Researcher: The target is a bacterial peptidyl-prolyl cis-trans isomerase, with this sequence: MTHATLHTSEGAIEIELFPEDAPKTVENFTKLAGEGFYDGLAFHRVIPDFMIQGGCPLGTGGGGPGYQFEDELNRHKVVRGALAMANAGPNTNGSQFFIVTAEATPWLDGKHTVFGRVVSGQEVADRISRVDRDGRDRPTTPVTIEKVDIADGQPG

The starting minibinder is: LNLSEAENIWQLGRLERHLAYIAAQIAETARMIEYYRARRGREGDAEAMYALSKFIHRLFRLQYADHVEAYGIYRAMLEEVRRRQ

Co-folded model of the target and the binder:
Amino acid sequence: MTHATLHTSEGAIEIELFPEDAPKTVENFTKLAGEGFYDGLAFHRVIPDFMIQGGCPLGTGGGGPGYQFEDELNRHKVVRGALAMANAGPNTNGSQFFIVTAEATPWLDGKHTVFGRVVSGQEVADRISRVDRDGRDRPTTPVTIEKVDIADGQPG
Amino acid sequence: LNLSEAENIWQLGRLERHLAYIAAQIAETARMIEYYRARRGREGDAEAMYALSKFIHRLFRLQYADHVEAYGIYRAMLEEVRRRQ
């Protein structure tokens, strides 16, 4: 079973990844993590009772890895604990992702690739979603992903 | 090419890819803004559906602003790298 651990400035969030349901998305995420791409990046958009979003290399929400790739829509719903790709519409995946803190977000189902779920540290995600933030939903004190560890399941 | 020139060419390529990526994101986000603007307040639905459409529209407008800001940042970096040549 492939795991990712997001070591954040607020604590650890452990996530089971879904390489069988979203193989390209998981490969992209684990590749970027292994290269240190996410190290030091902020959760730049946090909304209570909805989600926390990060993975922007600029820390502002508008950046990505310099490429896009197709959606891998699957059976997983965008519900509490889901790890899903942020996008700007169909087939615009890059590096940004979000973790759901709401019970459900049915208007997002079928519109985002769900590629993992939180198995430990949901309370850390919940706490991050409620930090003080400005009118752009950006935390007023940065909350950062200090490191992403990938365990198991790396072929080759 | 010397090492400094090779690094500069590599940085230009990276920055150009980021600008192209962000430009594509701006275009897609603009389409989503129009989609949710057209749905905002039109429904004979309950007050909750109107509020949801308004919430989603706000999210995409903020996303658009983020992409425009990022485009400016990468463009400034690219101009600086070009100036060094």

Modeller: All structures and binding effects described here are computed predictions, not measurements.

Researcher: The first step changes the binder's Y to H at position 50, in helix 2. What happens?

Modeller: It comes out far behind in the prediction. Y50 has no stable contact with the target, yet with histidine the binder cannot be placed reliably. The contacts don't explain this.

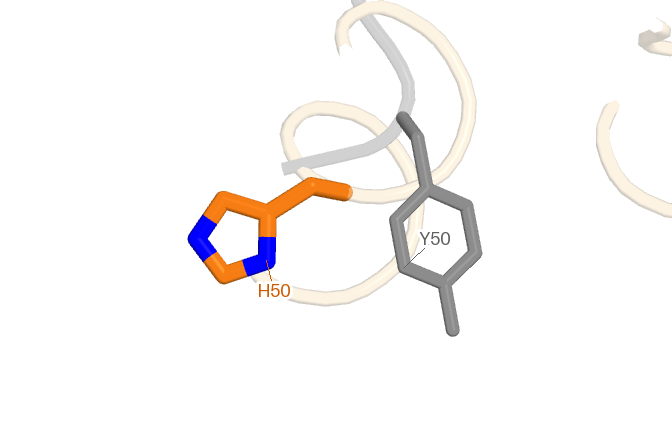
Y to H at position 50, overlaid on the baseline pose, with the old side chain gray and the new orange; target residues, blue in close-ups, are too distant to appear. Only one of the repeated predictions is pictured each time, with dashes for its possible hydrogen bonds; the description keeps to bonds found in a majority of the models.

Researcher: What about A to G at position 65, in the same helix?

Modeller: That is predicted to be very damaging. A65 only grazes the target's R136, but the glycine variant has no dependable binding arrangement. Glycine's flexibility may destabilize the helix.

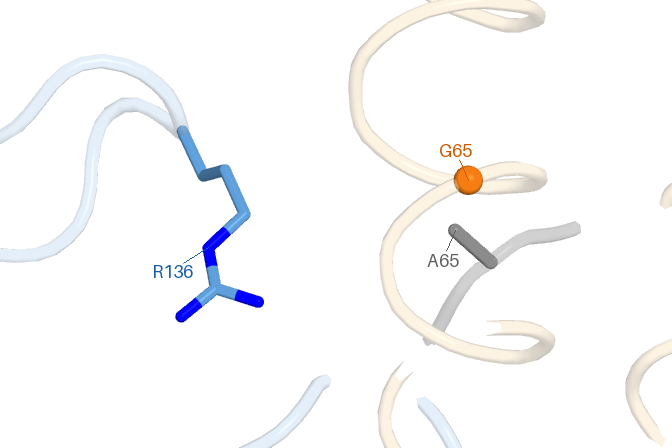
A to G at position 65, with target R136.

Researcher: And F to W at position 55, also in helix 2?

Modeller: The predicted effect is strongly negative. The binder's F55 rests against the target's F50, and with tryptophan the placement becomes uncertain. The larger ring system may not fit this hydrophobic patch.

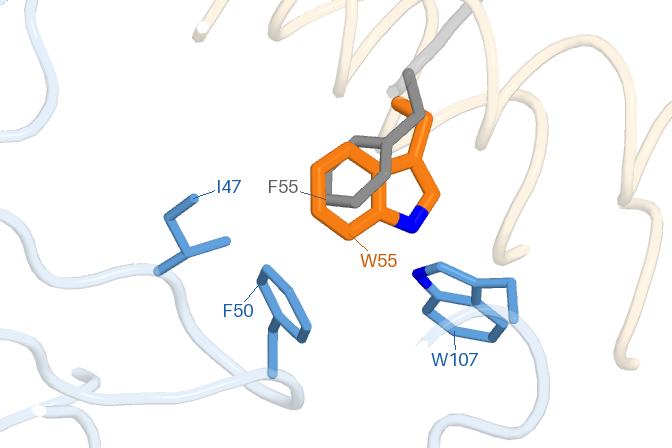
F to W at position 55, with target I47, F50 and W107.

Researcher: One turn along, how does R to Y at position 58 fare?

Modeller: It is predicted to diminish binding sharply. R58 forms a salt bridge with target D137 and a hydrogen bond to the backbone of target G135. Tyrosine lacks the positive charge, which may be why no convincing complex emerges.

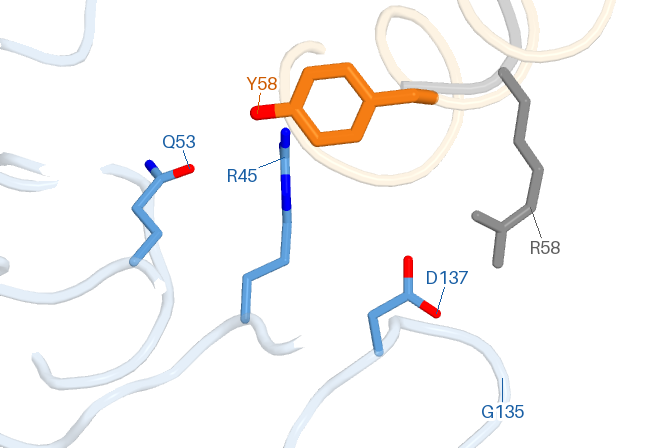
R to Y at position 58, overlaid on the baseline pose, with target R45, Q53, G135 and D137.

Researcher: What does A to Y at position 65 do?

Modeller: It comes out well behind in the prediction, with no trustworthy pose. Since glycine also fares badly, this spot beside target R136 may need a residue that is both small and helix-favoring.

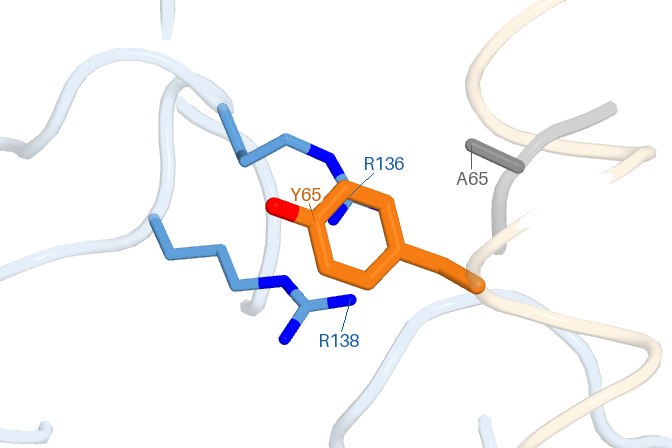
A to Y at position 65, overlaid on the baseline pose, with target R136 and R138.

Researcher: And Q to Y at position 63, nearby in helix 2?

Modeller: That mutation is predicted to be very harmful. Q63 hydrogen-bonds to the backbone of target N87 and lies against A88 beside it. Tyrosine leaves the docking unresolved, perhaps because its rigid ring cannot reproduce that close polar fit.

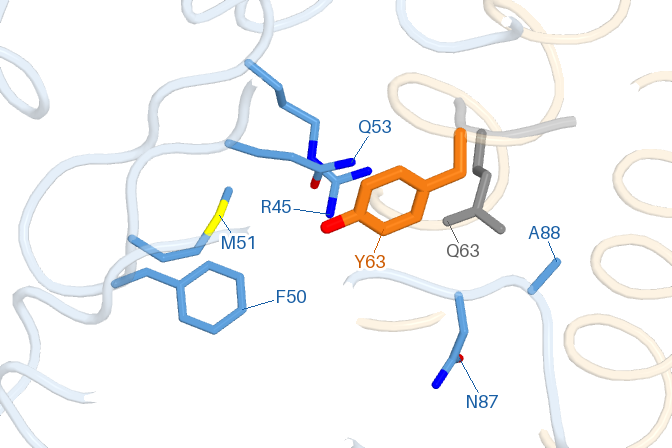
Q to Y at position 63, overlaid on the baseline pose, with target residues including N87 and A88.

Researcher: In helix 1, what follows from E to K at position 28?

Modeller: The predicted effect is heavily negative. E28 touches the target's A88 and T92, while the lysine variant has no reliable placement. E28 has no salt bridge with the target to lose, so blaming the charge reversal is only a guess.

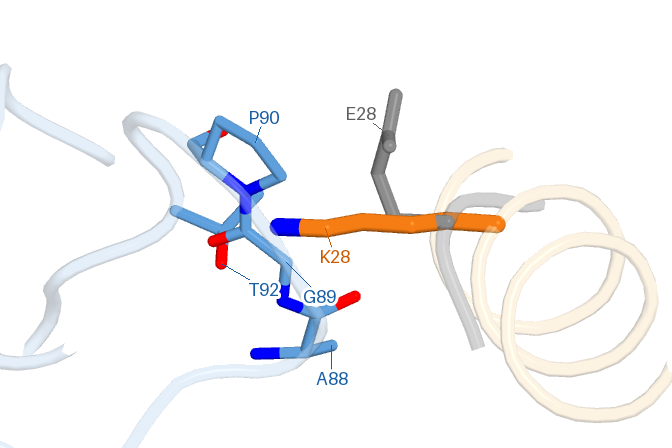
E to K at position 28, overlaid on the baseline pose, with target A88, G89, P90 and T92.

Researcher: How about H to S at position 18, in that helix too?

Modeller: It is predicted to be tolerated, about level with the baseline. H18 hydrogen-bonds to the target's G64 backbone and leans on its P65 and G66. Serine keeps none of this, though binder Y21 gains contact with target G63. The histidine contacts appear dispensable, but the mutation is not kept.

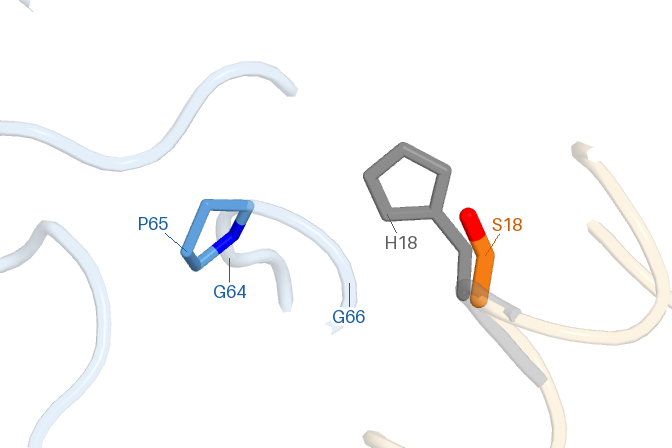
H to S at position 18, with target G64, P65 and G66.

Researcher: And H to R at position 18?

Modeller: Arginine is predicted to be highly damaging, leaving the bound arrangement in doubt. Given the serine result, losing histidine's contacts is unlikely to be the whole cause. A long, charged side chain may fit poorly against this target loop.

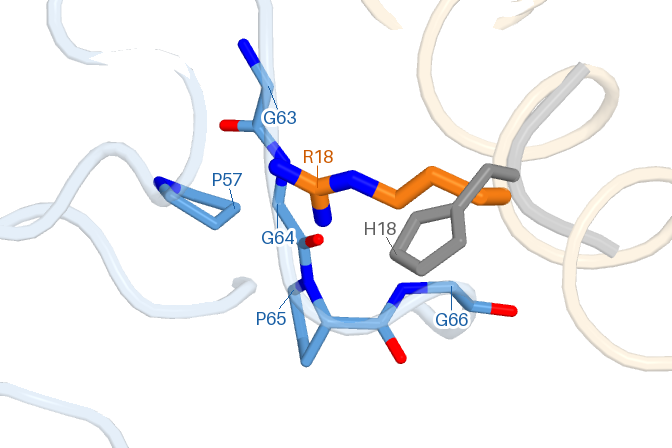
H to R at position 18, overlaid on the baseline pose, with target P57 and G63 through G66.

Researcher: The next step is T to Y at position 29, in helix 1. How does it compare?

Modeller: It is predicted to boost binding greatly and becomes the baseline. T29 only brushes target A88, whereas Y29 settles against it. Binder F55 gains contact with target W107, and binder D66 with target T60. Meanwhile, binder H18 and Q25 lose their hydrogen bonds to the target backbone, and Y21 leaves target G64. The ring may seat the binder in a way that outweighs those losses.

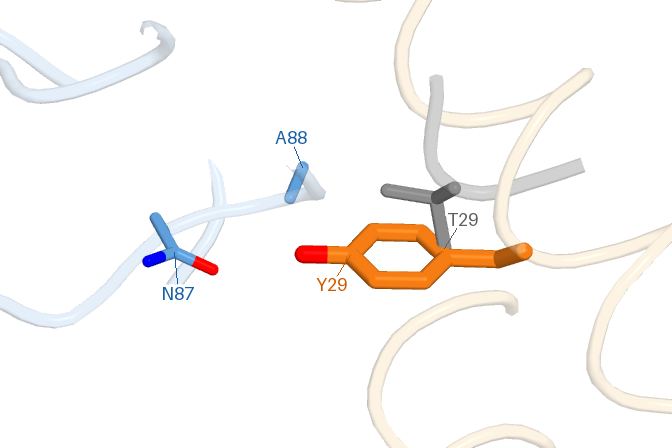
T to Y at position 29, with target N87 and A88.

Researcher: With Y29 in place, what about D to E at position 66, in helix 2?

Modeller: It comes out behind in the prediction. D66 forms salt bridges with target R136 and R138. E66 pairs with target R45 instead, while touching the target's T60 and G61, and binder A65 loses a backbone hydrogen bond to R136. The extra methylene seems to carry the charge away from its better partners.

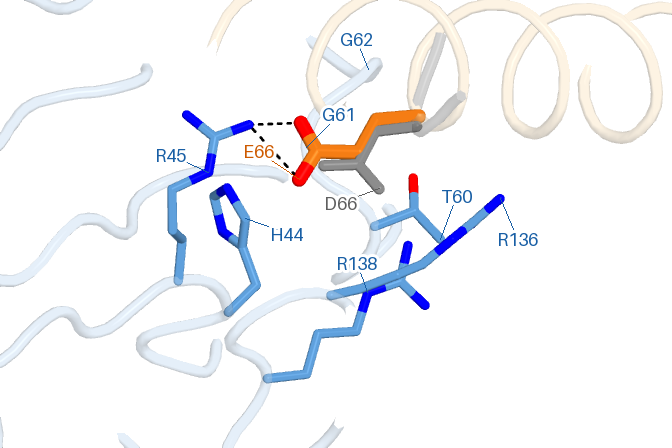
D to E at position 66, with target residues including R45, T60, R136 and R138.

Researcher: And D to Y at position 66?

Modeller: That is predicted to be severely harmful, and no credible pose remains. Tyrosine cannot form the salt bridges. Together with the glutamate result, this suggests that both charge and short reach matter here.

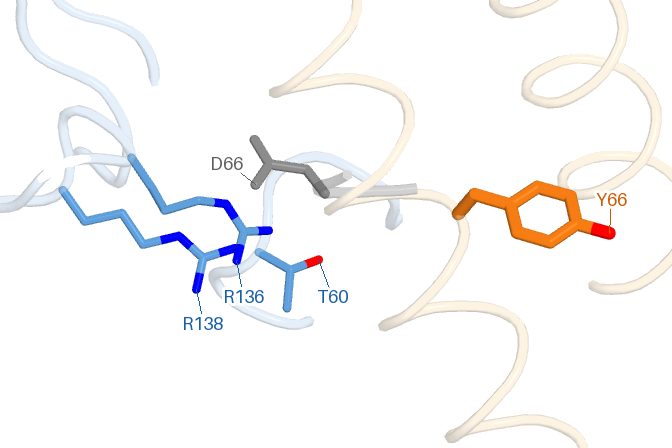
D to Y at position 66, overlaid on the baseline pose, with target T60, R136 and R138.

Researcher: Back in helix 1, what does H to Q at position 18 give?

Modeller: It is predicted to diminish binding greatly. In this baseline H18 only skims target G64, P65 and G66, so lost contacts hardly explain why the variant's placement is uncertain. Like arginine, glutamine is longer and more flexible than serine, which might matter.

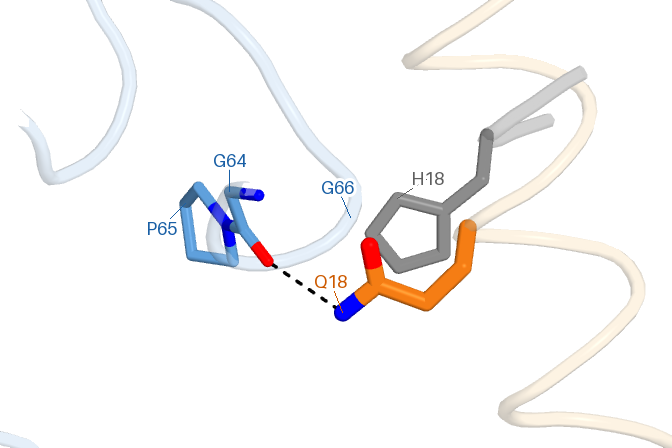
H to Q at position 18, with target G64, P65 and G66.

Researcher: What about A to E at position 70, in helix 2?

Modeller: It is predicted to be highly advantageous and joins Y29 in the baseline. Alanine touches only target G62. Glutamate also reaches the target's L58, T60 and G63, and hydrogen-bonds to T60. Its length and polar tip probably suit this glycine-rich loop. Elsewhere, binder L1 meets target L58, and binder W10 takes up target G66 and Y67 as binder Y21 leaves those residues and Q68.

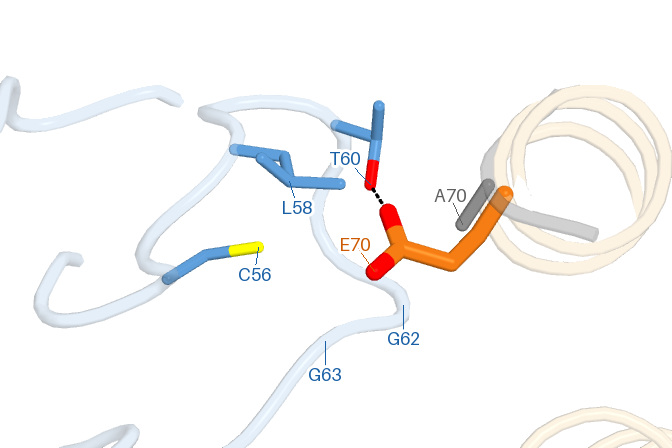
A to E at position 70, with target C56, L58, T60, G62 and G63.

Researcher: A turn further on, how does Y to F at position 74 do?

Modeller: It comes out far behind in the prediction. Y74 lies against target L58, but phenylalanine holds no lasting contact and the binder shifts. Binder W10 loses target Y67, A65 its hydrogen bond to target R136, and D66 its salt bridge with target R138. The hydroxyl seems important, though the contacts don't show why.

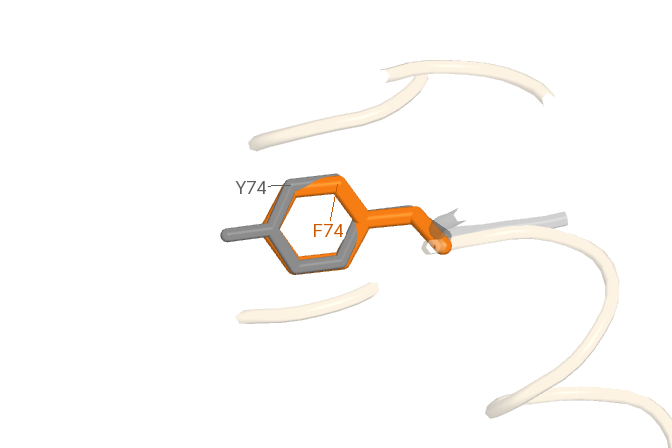
Y to F at position 74, with the old binder overlaid on the new pose and no target residue near enough to draw.

Researcher: And E to D at position 47, early in helix 2?

Modeller: It is predicted to be harmless, with no clear gain, so the baseline stays. Neither residue contacts the target consistently. Binder A65's hydrogen bond to target R136 and binder E70's packing against target T60 drop out at no evident cost.

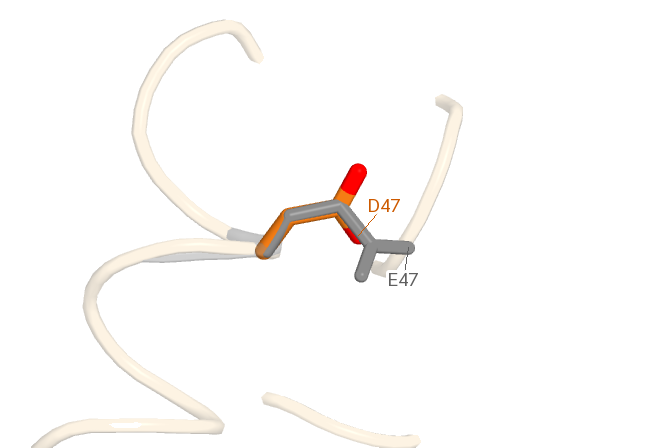
E to D at position 47, with no target residue near enough to draw.

Researcher: Which design is best overall?

Modeller: The one carrying T to Y at position 29 and A to E at position 70. It comes out far ahead of the start in the prediction, with a confidently modelled interface. Its sequence is: LNLSEAENIWQLGRLERHLAYIAAQIAEYARMIEYYRARRGREGDAEAMYALSKFIHRLFRLQYADHVEEYGIYRAMLEEVRRRQ

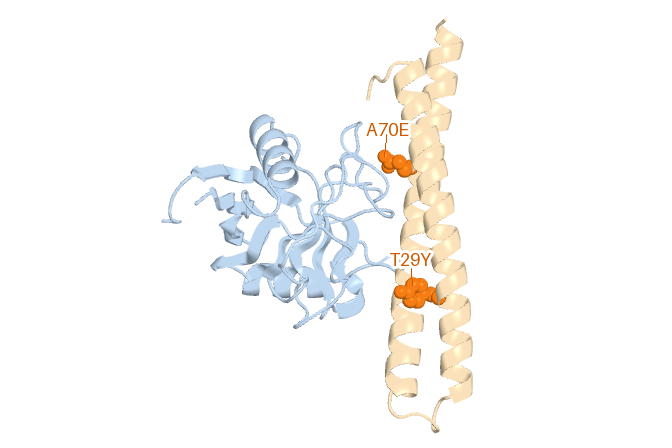
The whole final complex, with the target pale blue, the binder pale orange and the side chains changed at positions 29 and 70 as orange spheres.

Researcher: What does this target want from a binder?

Modeller: The predictions favor an interface carried mainly by helix 2. The binder's hydrophobic L52, F55, I56 and L59 cover the target's I47, F50 and W107 patch. Positive R58 pairs with target D137, while short, acidic D66 joins E69 in engaging target R136 and R138. Binder Q63 offers an amide to the target's N87 backbone, E70 hydrogen-bonds to target T60, and I73 and Y74 meet target L58.

In helix 1, the predictions favor tyrosine at position 29, although its benefit may be indirect. In the final model, that helix touches the target through W10, R14, H18 and Y21 instead.

They disfavor tryptophan at binder position 55, tyrosine at 58, 63, 65 or 66, glycine at 65 and a longer acid at 66. They also weigh against arginine or glutamine at 18, lysine at 28, histidine at 50 and phenylalanine at 74, so even conservative mutations, or those outside the contact surface, can carry a large predicted cost.